# Side-chain swaps in an antibody against a DUF2190 family protein

The target was a DUF2190 family protein from Vibrionaceae: MRLLATNENLTLTAPSGGVQYGVPLKMGVVLVIPAMTVAEGQPFTGEVQGVFVGFPLKDGDTPNYAGEYAYFDSAASEFTLTKLTAPDDKPVGAFITEHETQALYVPGIL

The starting antibody Fv, numbered sequentially along its heavy chain (HC) and its light chain (LC), was: VH: QVQLVQSGAEVKKPGASVKVSCKASGYNFIDDLINWMRQAPGQGLEWMGYILPYFDLTTYADKFQGRVTFTLDTSISTAYMELSRLRSDDTAVYYCARLELYTRTWALDYWGQGTLVTVSS VL: DVVMTQSPLSLPVTLGQPASISCRSSQSLLHNSGKNLLHWYLQKPGQSPQLLIYLASNRASGVPDRFSGSGSGTDFTLKISRVEAEDVGVYYCMQSIQRPPTFGQGTKLEIK

A model of the two together, with the target as the first chain:
Amino acid sequence: MRLLATNENLTLTAPSGGVQYGVPLKMGVVLVIPAMTVAEGQPFTGEVQGVFVGFPLKDGDTPNYAGEYAYFDSAASEFTLTKLTAPDDKPVGAFITEHETQALYVPGIL
Amino acid sequence: QVQLVQSGAEVKKPGASVKVSCKASGYNFIDDLINWMRQAPGQGLEWMGYILPYFDLTTYADKFQGRVTFTLDTSISTAYMELSRLRSDDTAVYYCARLELYTRTWALDYWGQGTLVTVSS
Amino acid sequence: DVVMTQSPLSLPVTLGQPASISCRSSQSLLHNSGKNLLHWYLQKPGQSPQLLIYLASNRASGVPDRFSGSGSGTDFTLKISRVEAEDVGVYYCMQSIQRPPTFGQGTKLEIK
């Protein structure tokens, strides 16, 4: 048994509509942040874990970045601190403060 | 009816470790943070850190980094705090408390009853 | 760290009289939601702390209406309109706007 790849990023096939650099989406249950813009059917690199800034936050949400669960509204393509219903009812990360920087922690696959 | 029930008092020698349990009931355990505090005899409250159950994400206060470990068993809705290399100034009552995330209060709304840990030779 | 300073540290009060406890923070506790992330706890003798007031002014469930909280930014006050025997204990303010969350030194309320 040997390591094929780390879980920090994956090579994926762009779904219907393609993907855009830095615009998050769910592919199945996996939150993916594309590292490039490609058309449908093309391979791309997707970040699946990390600490992120500049993420789309639901208008009117005010996280304290104190470890609150982050949810991803797959229909609106935005993060929220408000618990959602299926299929987006599982948190995807946490709003944290990393060395005075307010950020989104995405631990990856559970 | 939210309740946090902690394990009983412990007496330890310097250099040992202690593991305190905190069993939650009356809410969905994975939904909220479990925070740990301690209170030395006749002293105020000191925050030790938290664990976010769904991701097993821990944050430790700088003072305790390297000596404390938070773990959990979600199947029994229980959090654990283990403090290693005990010394006499670790003698304190240790508390777990819930930080509820949905009402956006950022308050510790329910506390365990406390666990006295006495470190003496 | 945000430093929380309570005054007084010892508060002897006659039964039925009002009491007031001050809490000051080294920096503003006003969050961008418009809420002050300041909470008050009572630790009765031999017990764990219990939440009294959250977000500066909201009473926790089961807390009598003789308890009230006020203030904004860096200056906060807990008031008890008529002190009862069951109010004896140590009162703590706590901020949760910044990690680590920090507590005041405590105010010991006693019946004289």
């Amino acid at each position: 048994m040997r390591l094929l790849a780390t879980n920090e990023n994956l090579t994926l096939t762009a779904p219907s509509g393609g993907v855009q650099y830095g615009v998050p989406l769910k592919m199945g249950v996996v939150l993916v942040i594309p590292a490039m813009t490609v058309a449908e059917g093309q391979p791309f690199t997707g970040e699946v874990q990390g600490v992120f800034v500049g993420f789309p936050l639901k208008d009117g949400d005010t996280p304290n970045y104190a470890g609150e669960y982050a949810y991803f509204d797959s229909a609106a393509s935005e993060f929220t601190l408000t618990k959602l219903t299926a299929p987006d009812d599982k948190p995807v990360g946490a709003f944290i403060t990393e060395h005075e920087t307010q950020a989104l922690y995405v631990p990856g696959i559970l | 009816q939210v309740q946090l029930v902690q394990s009983g008092a412990e007496v330890k020698k310097p250099g040992a470790s202690v593991k305190v349990s905190c069993k939650a009931s009356g809410y969905n355990f994975i939904d909220d943070l479990i925070n740990w505090m301690r209170q030395a005899p006749g002293q105020g409250l000191e925050w030790m850190g938290y664990i976010l159950p769904y991701f097993d994400l821990t944050t430790y206060a700088d003072k305790f980094q390297g000596r404390v470990t938070f773990t959990l068993d979600t199947s029994i809705s229980t959090a654990y705090m283990e403090l290693s290399r005990l010394r006499s100034d670790d003698t304190a009552v240790y508390y777990c408390a819930r930080l509820e995330l949905y009402t956006r209060t950022w308050a510790l709304d329910y506390w365990g009853q406390g666990t006295l840990v006495t470190v003496s030779s | 760290d945000v430093v929380m300073t309570q005054s007084p540290l010892s508060l002897p009060v006659t039964l039925g009289q009002p009491a007031s406890i001050s809490c000051r923070s080294s920096q503003s506790l006003l969050h961008n939601s418009g809420k002050n992330l300041l909470h008050w706890y009572l630790q009765k003798p031999g017990q764990s702390p219990q939440l009294l007031i959250y977000l500066a002014s909201n009473r926790a469930s089961g807390v009598p209406d003789r308890f009230s909280g006020s203030g904004s930014g860096t200056d906060f006050t807990l008031k008890i309109s008529r002190v009862e025997a069951e109010d004896v204990g140590v009162y703590y303010c706590m901020q949760s706007i910044q990690r680590p969350p920090t507590f005041g030194q405590g105010t010991k309320l006693e019946i004289k």

Every structure and binding effect described here was predicted by computation, and none was measured.

(1) With phenylalanine in place of HC Asp32, the antibody was predicted to grip about as tightly as the starting design. The aspartate had only grazed target Tyr69, and the ring found no lasting contact, so its extra hydrophobic surface apparently went unused. The starting design remained the reference, the best so far and the basis for the next swap.

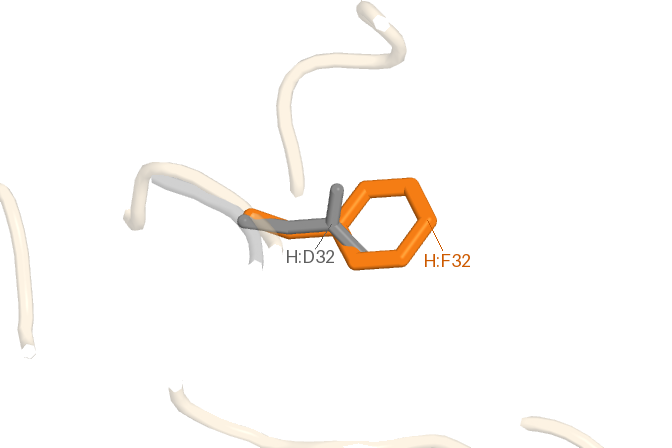
Phenylalanine (orange) in place of HC Asp32 (gray), with no target residue, blue in other close-ups, near enough to draw. The close-ups each come from a single predicted structure, whose polar contacts are dashed; only those that persist from model to model count as bonds in the text.

(2) The design with glutamate in place of HC Trp106 looked like a worse binder than the reference in the prediction. Tryptophan had rested against target Asn64 and Glu68 and hydrogen-bonded to the latter. The variant could not be placed reliably, but losing the ring and bringing a negative charge near target Glu68 were plausible causes. Tryptophan stayed.

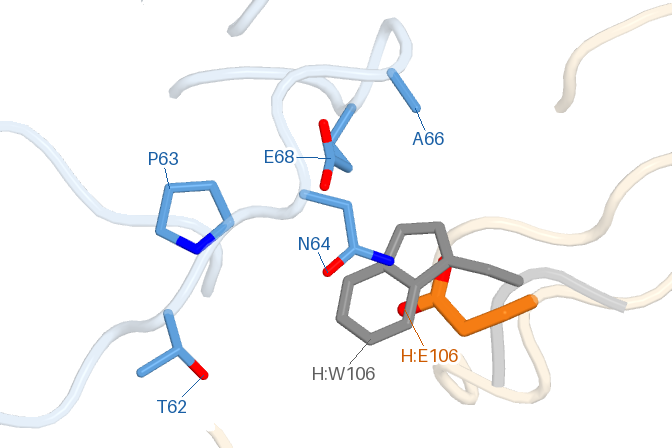
Glutamate in place of HC Trp106, near target Asn64, Ala66 and Glu68.

(3) With aspartate in place of HC Tyr102, predicted binding improved. Tyrosine had hydrogen-bonded to target Tyr71 and lain against target Lys83. Aspartate gave up that hydrogen bond but stayed against the lysine and formed a salt bridge with it, suggesting that a complementary charge was worth more here. This design became the reference.

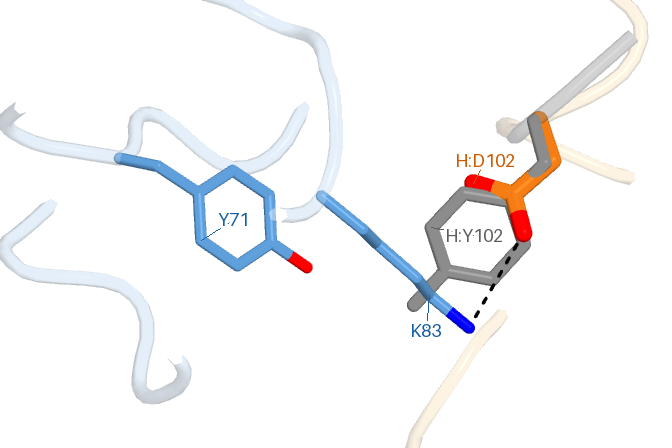
Aspartate in place of HC Tyr102, with target Tyr71 and Lys83.

(4) For alanine in place of LC Asn32 together with leucine in place of LC Arg99, the computed verdict was stronger binding. Alanine preserved the contact with target Thr62, although neighboring LC Ser33 lost its own. Arginine had lacked a stable partner on the target, whereas leucine just reached target Ala66. A nonpolar side chain may have suited that methyl group better, but neither swap was tested alone. Both entered the reference.

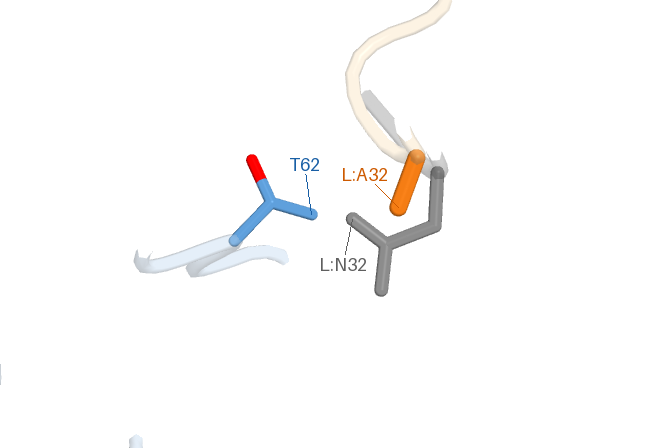
Alanine in place of LC Asn32, beside target Thr62.

(5) Once methionine stood in place of HC Ile30 and tyrosine in place of HC Leu52, the antibody was expected to grip far more loosely than the reference. Both original residues had engaged target Tyr69, isoleucine by a backbone hydrogen bond and leucine by packing. No trustworthy bound arrangement emerged for the variant. Crowding around target Tyr69 was possible, but the blame could not be divided, and both swaps were dropped.

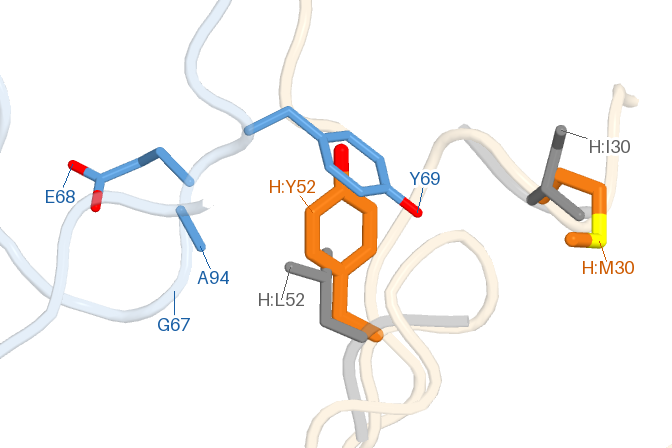
Methionine in place of HC Ile30 and tyrosine in place of HC Leu52, overlaid on the earlier pose with target Gly67, Glu68, Tyr69 and Ala94.

(6) Modelled with tyrosine in place of HC Phe55, the antibody appeared a poorer binder than the reference. Phenylalanine had nestled against target Tyr69, Pro91, Val92, Gly93 and Pro107. Tyrosine reached target Tyr105 and hydrogen-bonded to the backbone of target Pro91 and Gly93, but no longer packed against Pro91 or Val92. Elsewhere, HC Asp31 lost its salt bridge to target Lys83, and LC His31 its packing against target Asn64. Accommodating the hydroxyl seemingly cost more than its bonds repaid, and phenylalanine was kept.

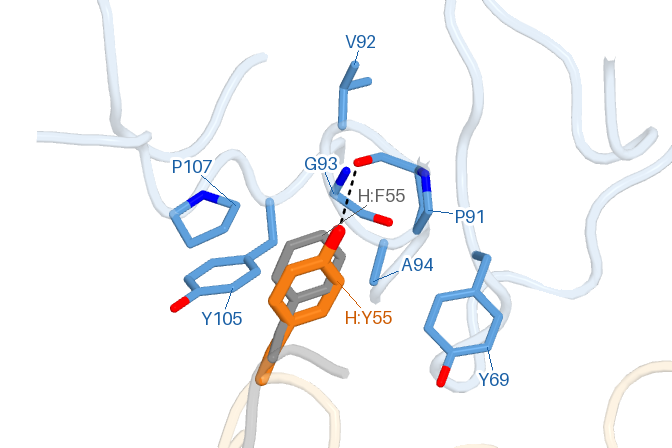
Tyrosine in place of HC Phe55, among target Tyr69, Pro91, Val92, Gly93, Tyr105 and Pro107.

(7) With tyrosine in place of LC Pro101, computed binding strengthened. Proline had made no persistent contact with the target. Tyrosine only brushed target Ala66, but LC Leu99 now settled against that residue. The benefit may therefore have been indirect, with the altered loop presenting the leucine better. This design became the reference.

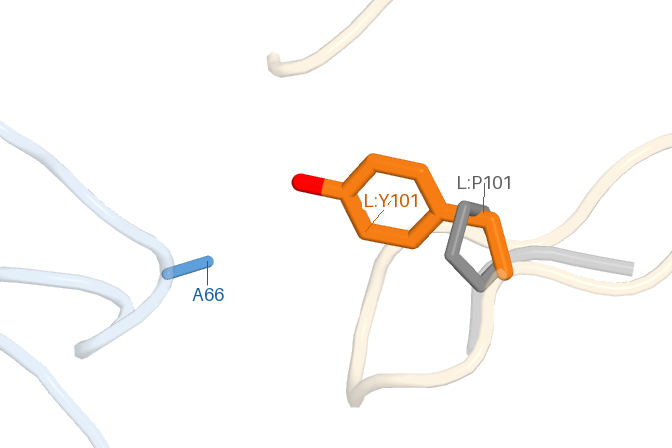
Tyrosine in place of LC Pro101, near target Ala66.

(8) For leucine in place of HC Tyr54, the prediction was weaker binding than the reference. Leucine retained both the backbone hydrogen bond to target Tyr69 and the packing against target Tyr69 and Pro91, so the local contacts did not explain the result. Farther away, LC His31 lost its hydrogen bond to the backbone of target Pro63. The swap was not kept.

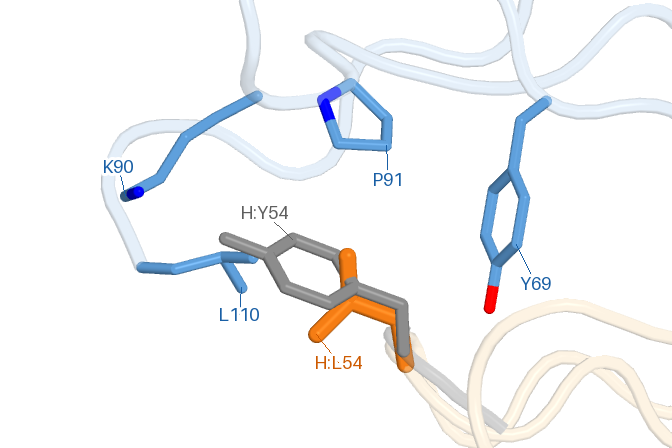
Leucine in place of HC Tyr54, with target Tyr69, Lys90, Pro91 and Leu110.

(9) Once leucine was put in place of HC Phe55, the modelled grip was looser than that of the reference. Leucine still met target Tyr69 and Gly93 and picked up Ala94, but lost Pro91, Val92 and Pro107. Hydrophobic character alone seemed insufficient, since the branched side chain did not span the surface covered by the flat ring. The reference stood.

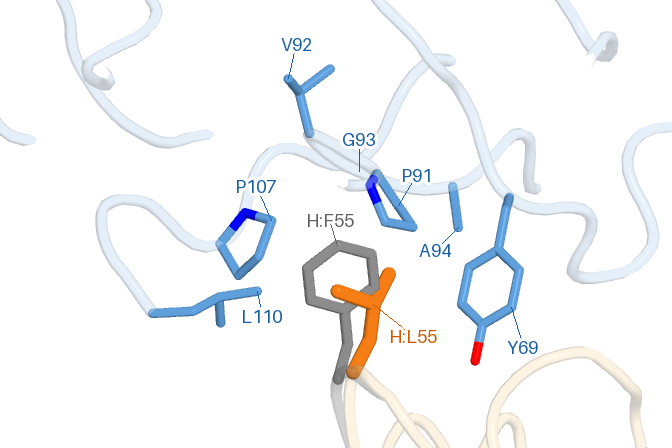
Leucine in place of HC Phe55, among target Tyr69, Pro91, Val92, Gly93, Ala94 and Pro107.

(10) The design with glutamate in place of HC Leu99 came out as a worse predicted binder than the reference. Neither residue touched the target consistently, so contacts offered no explanation. A charge at the base of the third HC binding loop might have disturbed the antibody's own packing. Leucine remained.

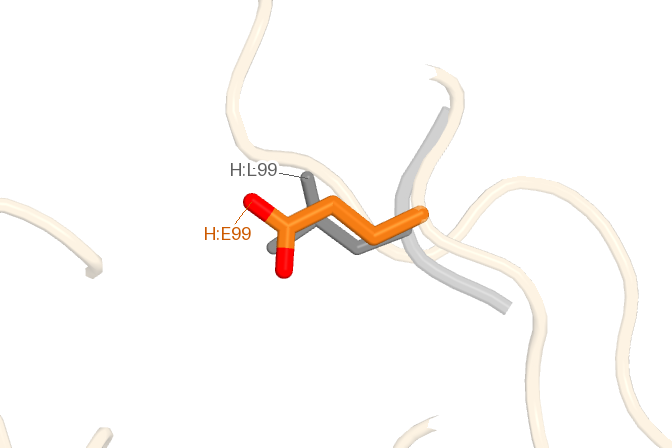
Glutamate in place of HC Leu99, with no target residue close enough to show.

(11) With alanine in place of HC Pro53 and valine in place of LC Ile97, predicted binding worsened. Before and after, the HC position only skimmed target Tyr69 and the LC position target Asn64. These unchanged contacts left the loss unexplained, though either swap could have reduced the support for its loop. Neither was carried forward.

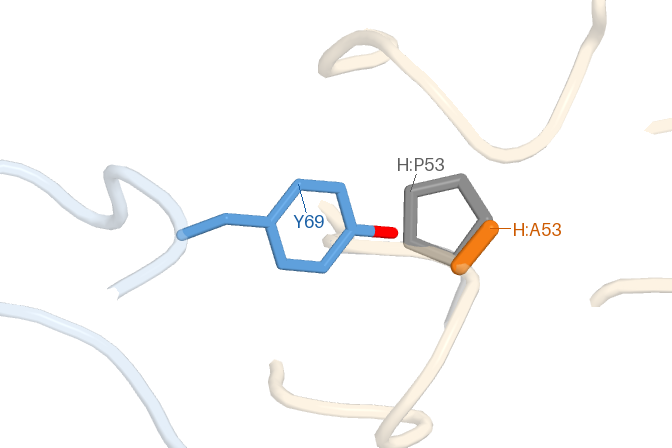
Alanine in place of HC Pro53, beside target Tyr69.

(12) For glycine in place of HC Phe55, the calculation indicated far weaker binding than the reference. The variant's position on the target was uncertain, so no new contacts could be assigned. Removing the side chain presumably uncovered the patch around target Tyr69, Pro91 and Pro107, and may also have loosened the loop. The swap was discarded.

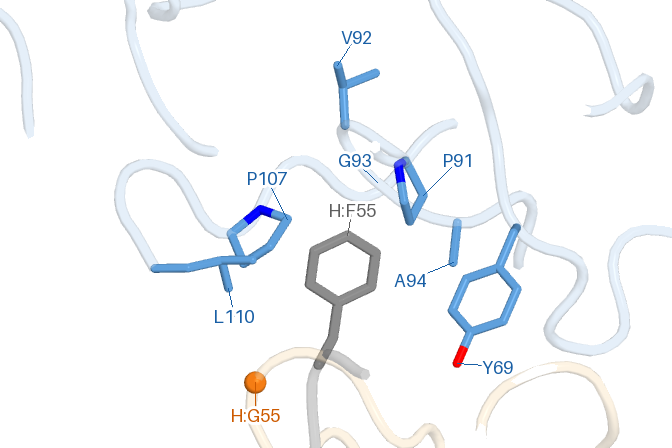
Glycine in place of HC Phe55, overlaid on the earlier pose with target Tyr69, Pro91, Val92, Gly93 and Pro107.

(13) With valine in place of HC Phe55, the antibody was expected to hold the target far more loosely than the reference did. Valine kept contact with target Tyr69, Gly93 and Pro107 but not with Pro91 or Val92. Tyrosine and leucine had forfeited the same packing, and valine's shorter reach probably left the site emptier still. Phenylalanine again stayed.

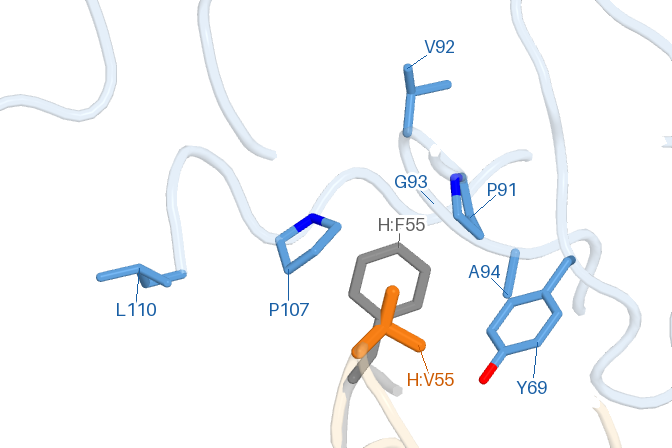
Valine in place of HC Phe55, among target Tyr69, Pro91, Val92, Gly93 and Pro107.

(14) The design with tyrosine in place of HC Arg104 looked, as modelled, like a weaker binder than the reference. Both side chains lay against target Leu81, but only arginine hydrogen-bonded to target Thr82. LC His31 also lost its bond to the backbone of target Pro63, and LC Leu99 its packing against target Ala66. Flexible arginine apparently combined packing and polar contact in a way the rigid ring could not, and it was retained.

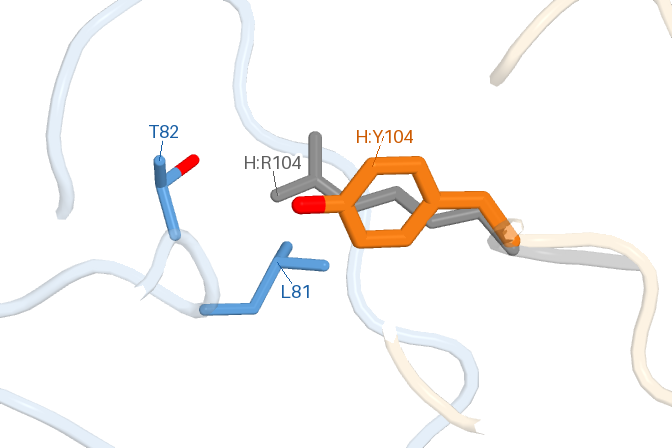
Tyrosine in place of HC Arg104, with target Leu81 and Thr82.

The best overall was design 7, which had a confidently modelled interface and was predicted to bind far better than the start. It carried aspartate in place of HC Tyr102, alanine in place of LC Asn32, leucine in place of LC Arg99 and tyrosine in place of LC Pro101.

Its sequence was: VH: QVQLVQSGAEVKKPGASVKVSCKASGYNFIDDLINWMRQAPGQGLEWMGYILPYFDLTTYADKFQGRVTFTLDTSISTAYMELSRLRSDDTAVYYCARLELDTRTWALDYWGQGTLVTVSS VL: DVVMTQSPLSLPVTLGQPASISCRSSQSLLHASGKNLLHWYLQKPGQSPQLLIYLASNRASGVPDRFSGSGSGTDFTLKISRVEAEDVGVYYCMQSIQLPYTFGQGTKLEIK

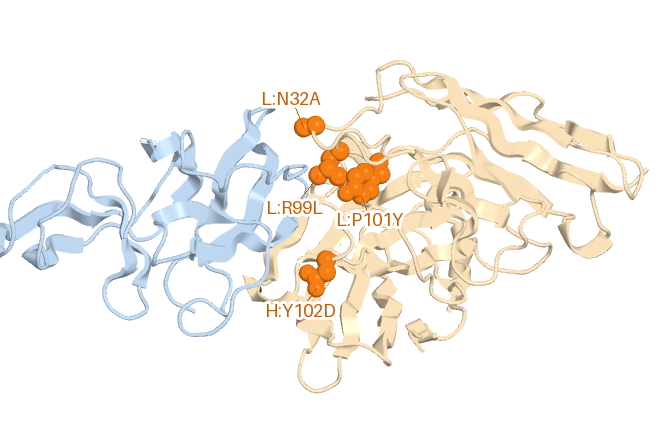
The whole final complex, with the target pale blue, the antibody pale orange and the side chains that differ from the start as orange spheres.

The predictions favored a binder that surrounded target Tyr69 with HC Leu52, Tyr54, Phe55 and Leu101, supported by backbone hydrogen bonds from HC Ile30 and Tyr54. At HC position 55 they preferred a plain aromatic ring that also covered target Pro91 and Val92, and at HC position 54 tyrosine over leucine. Around this center they favored acidic HC Asp31 and Asp102 facing target Lys83, along with side chains able both to pack and to hydrogen-bond: HC Trp106 at target Glu68, and HC Arg104 at target Leu81 and Thr82.

On the LC, the favored arrangement placed His31 and a small Ala32 against target Thr62, the Ser96 backbone at target Asn64, and nonpolar Leu99 against target Ala66 with LC Tyr101 nearby. The predictions argued against smaller or hydroxyl-bearing replacements for HC Phe55, glutamate at HC position 99 or 106, and tyrosine at HC position 104. They also disfavored the paired swaps tried at HC positions 30 and 52, and at HC position 53 with LC position 97.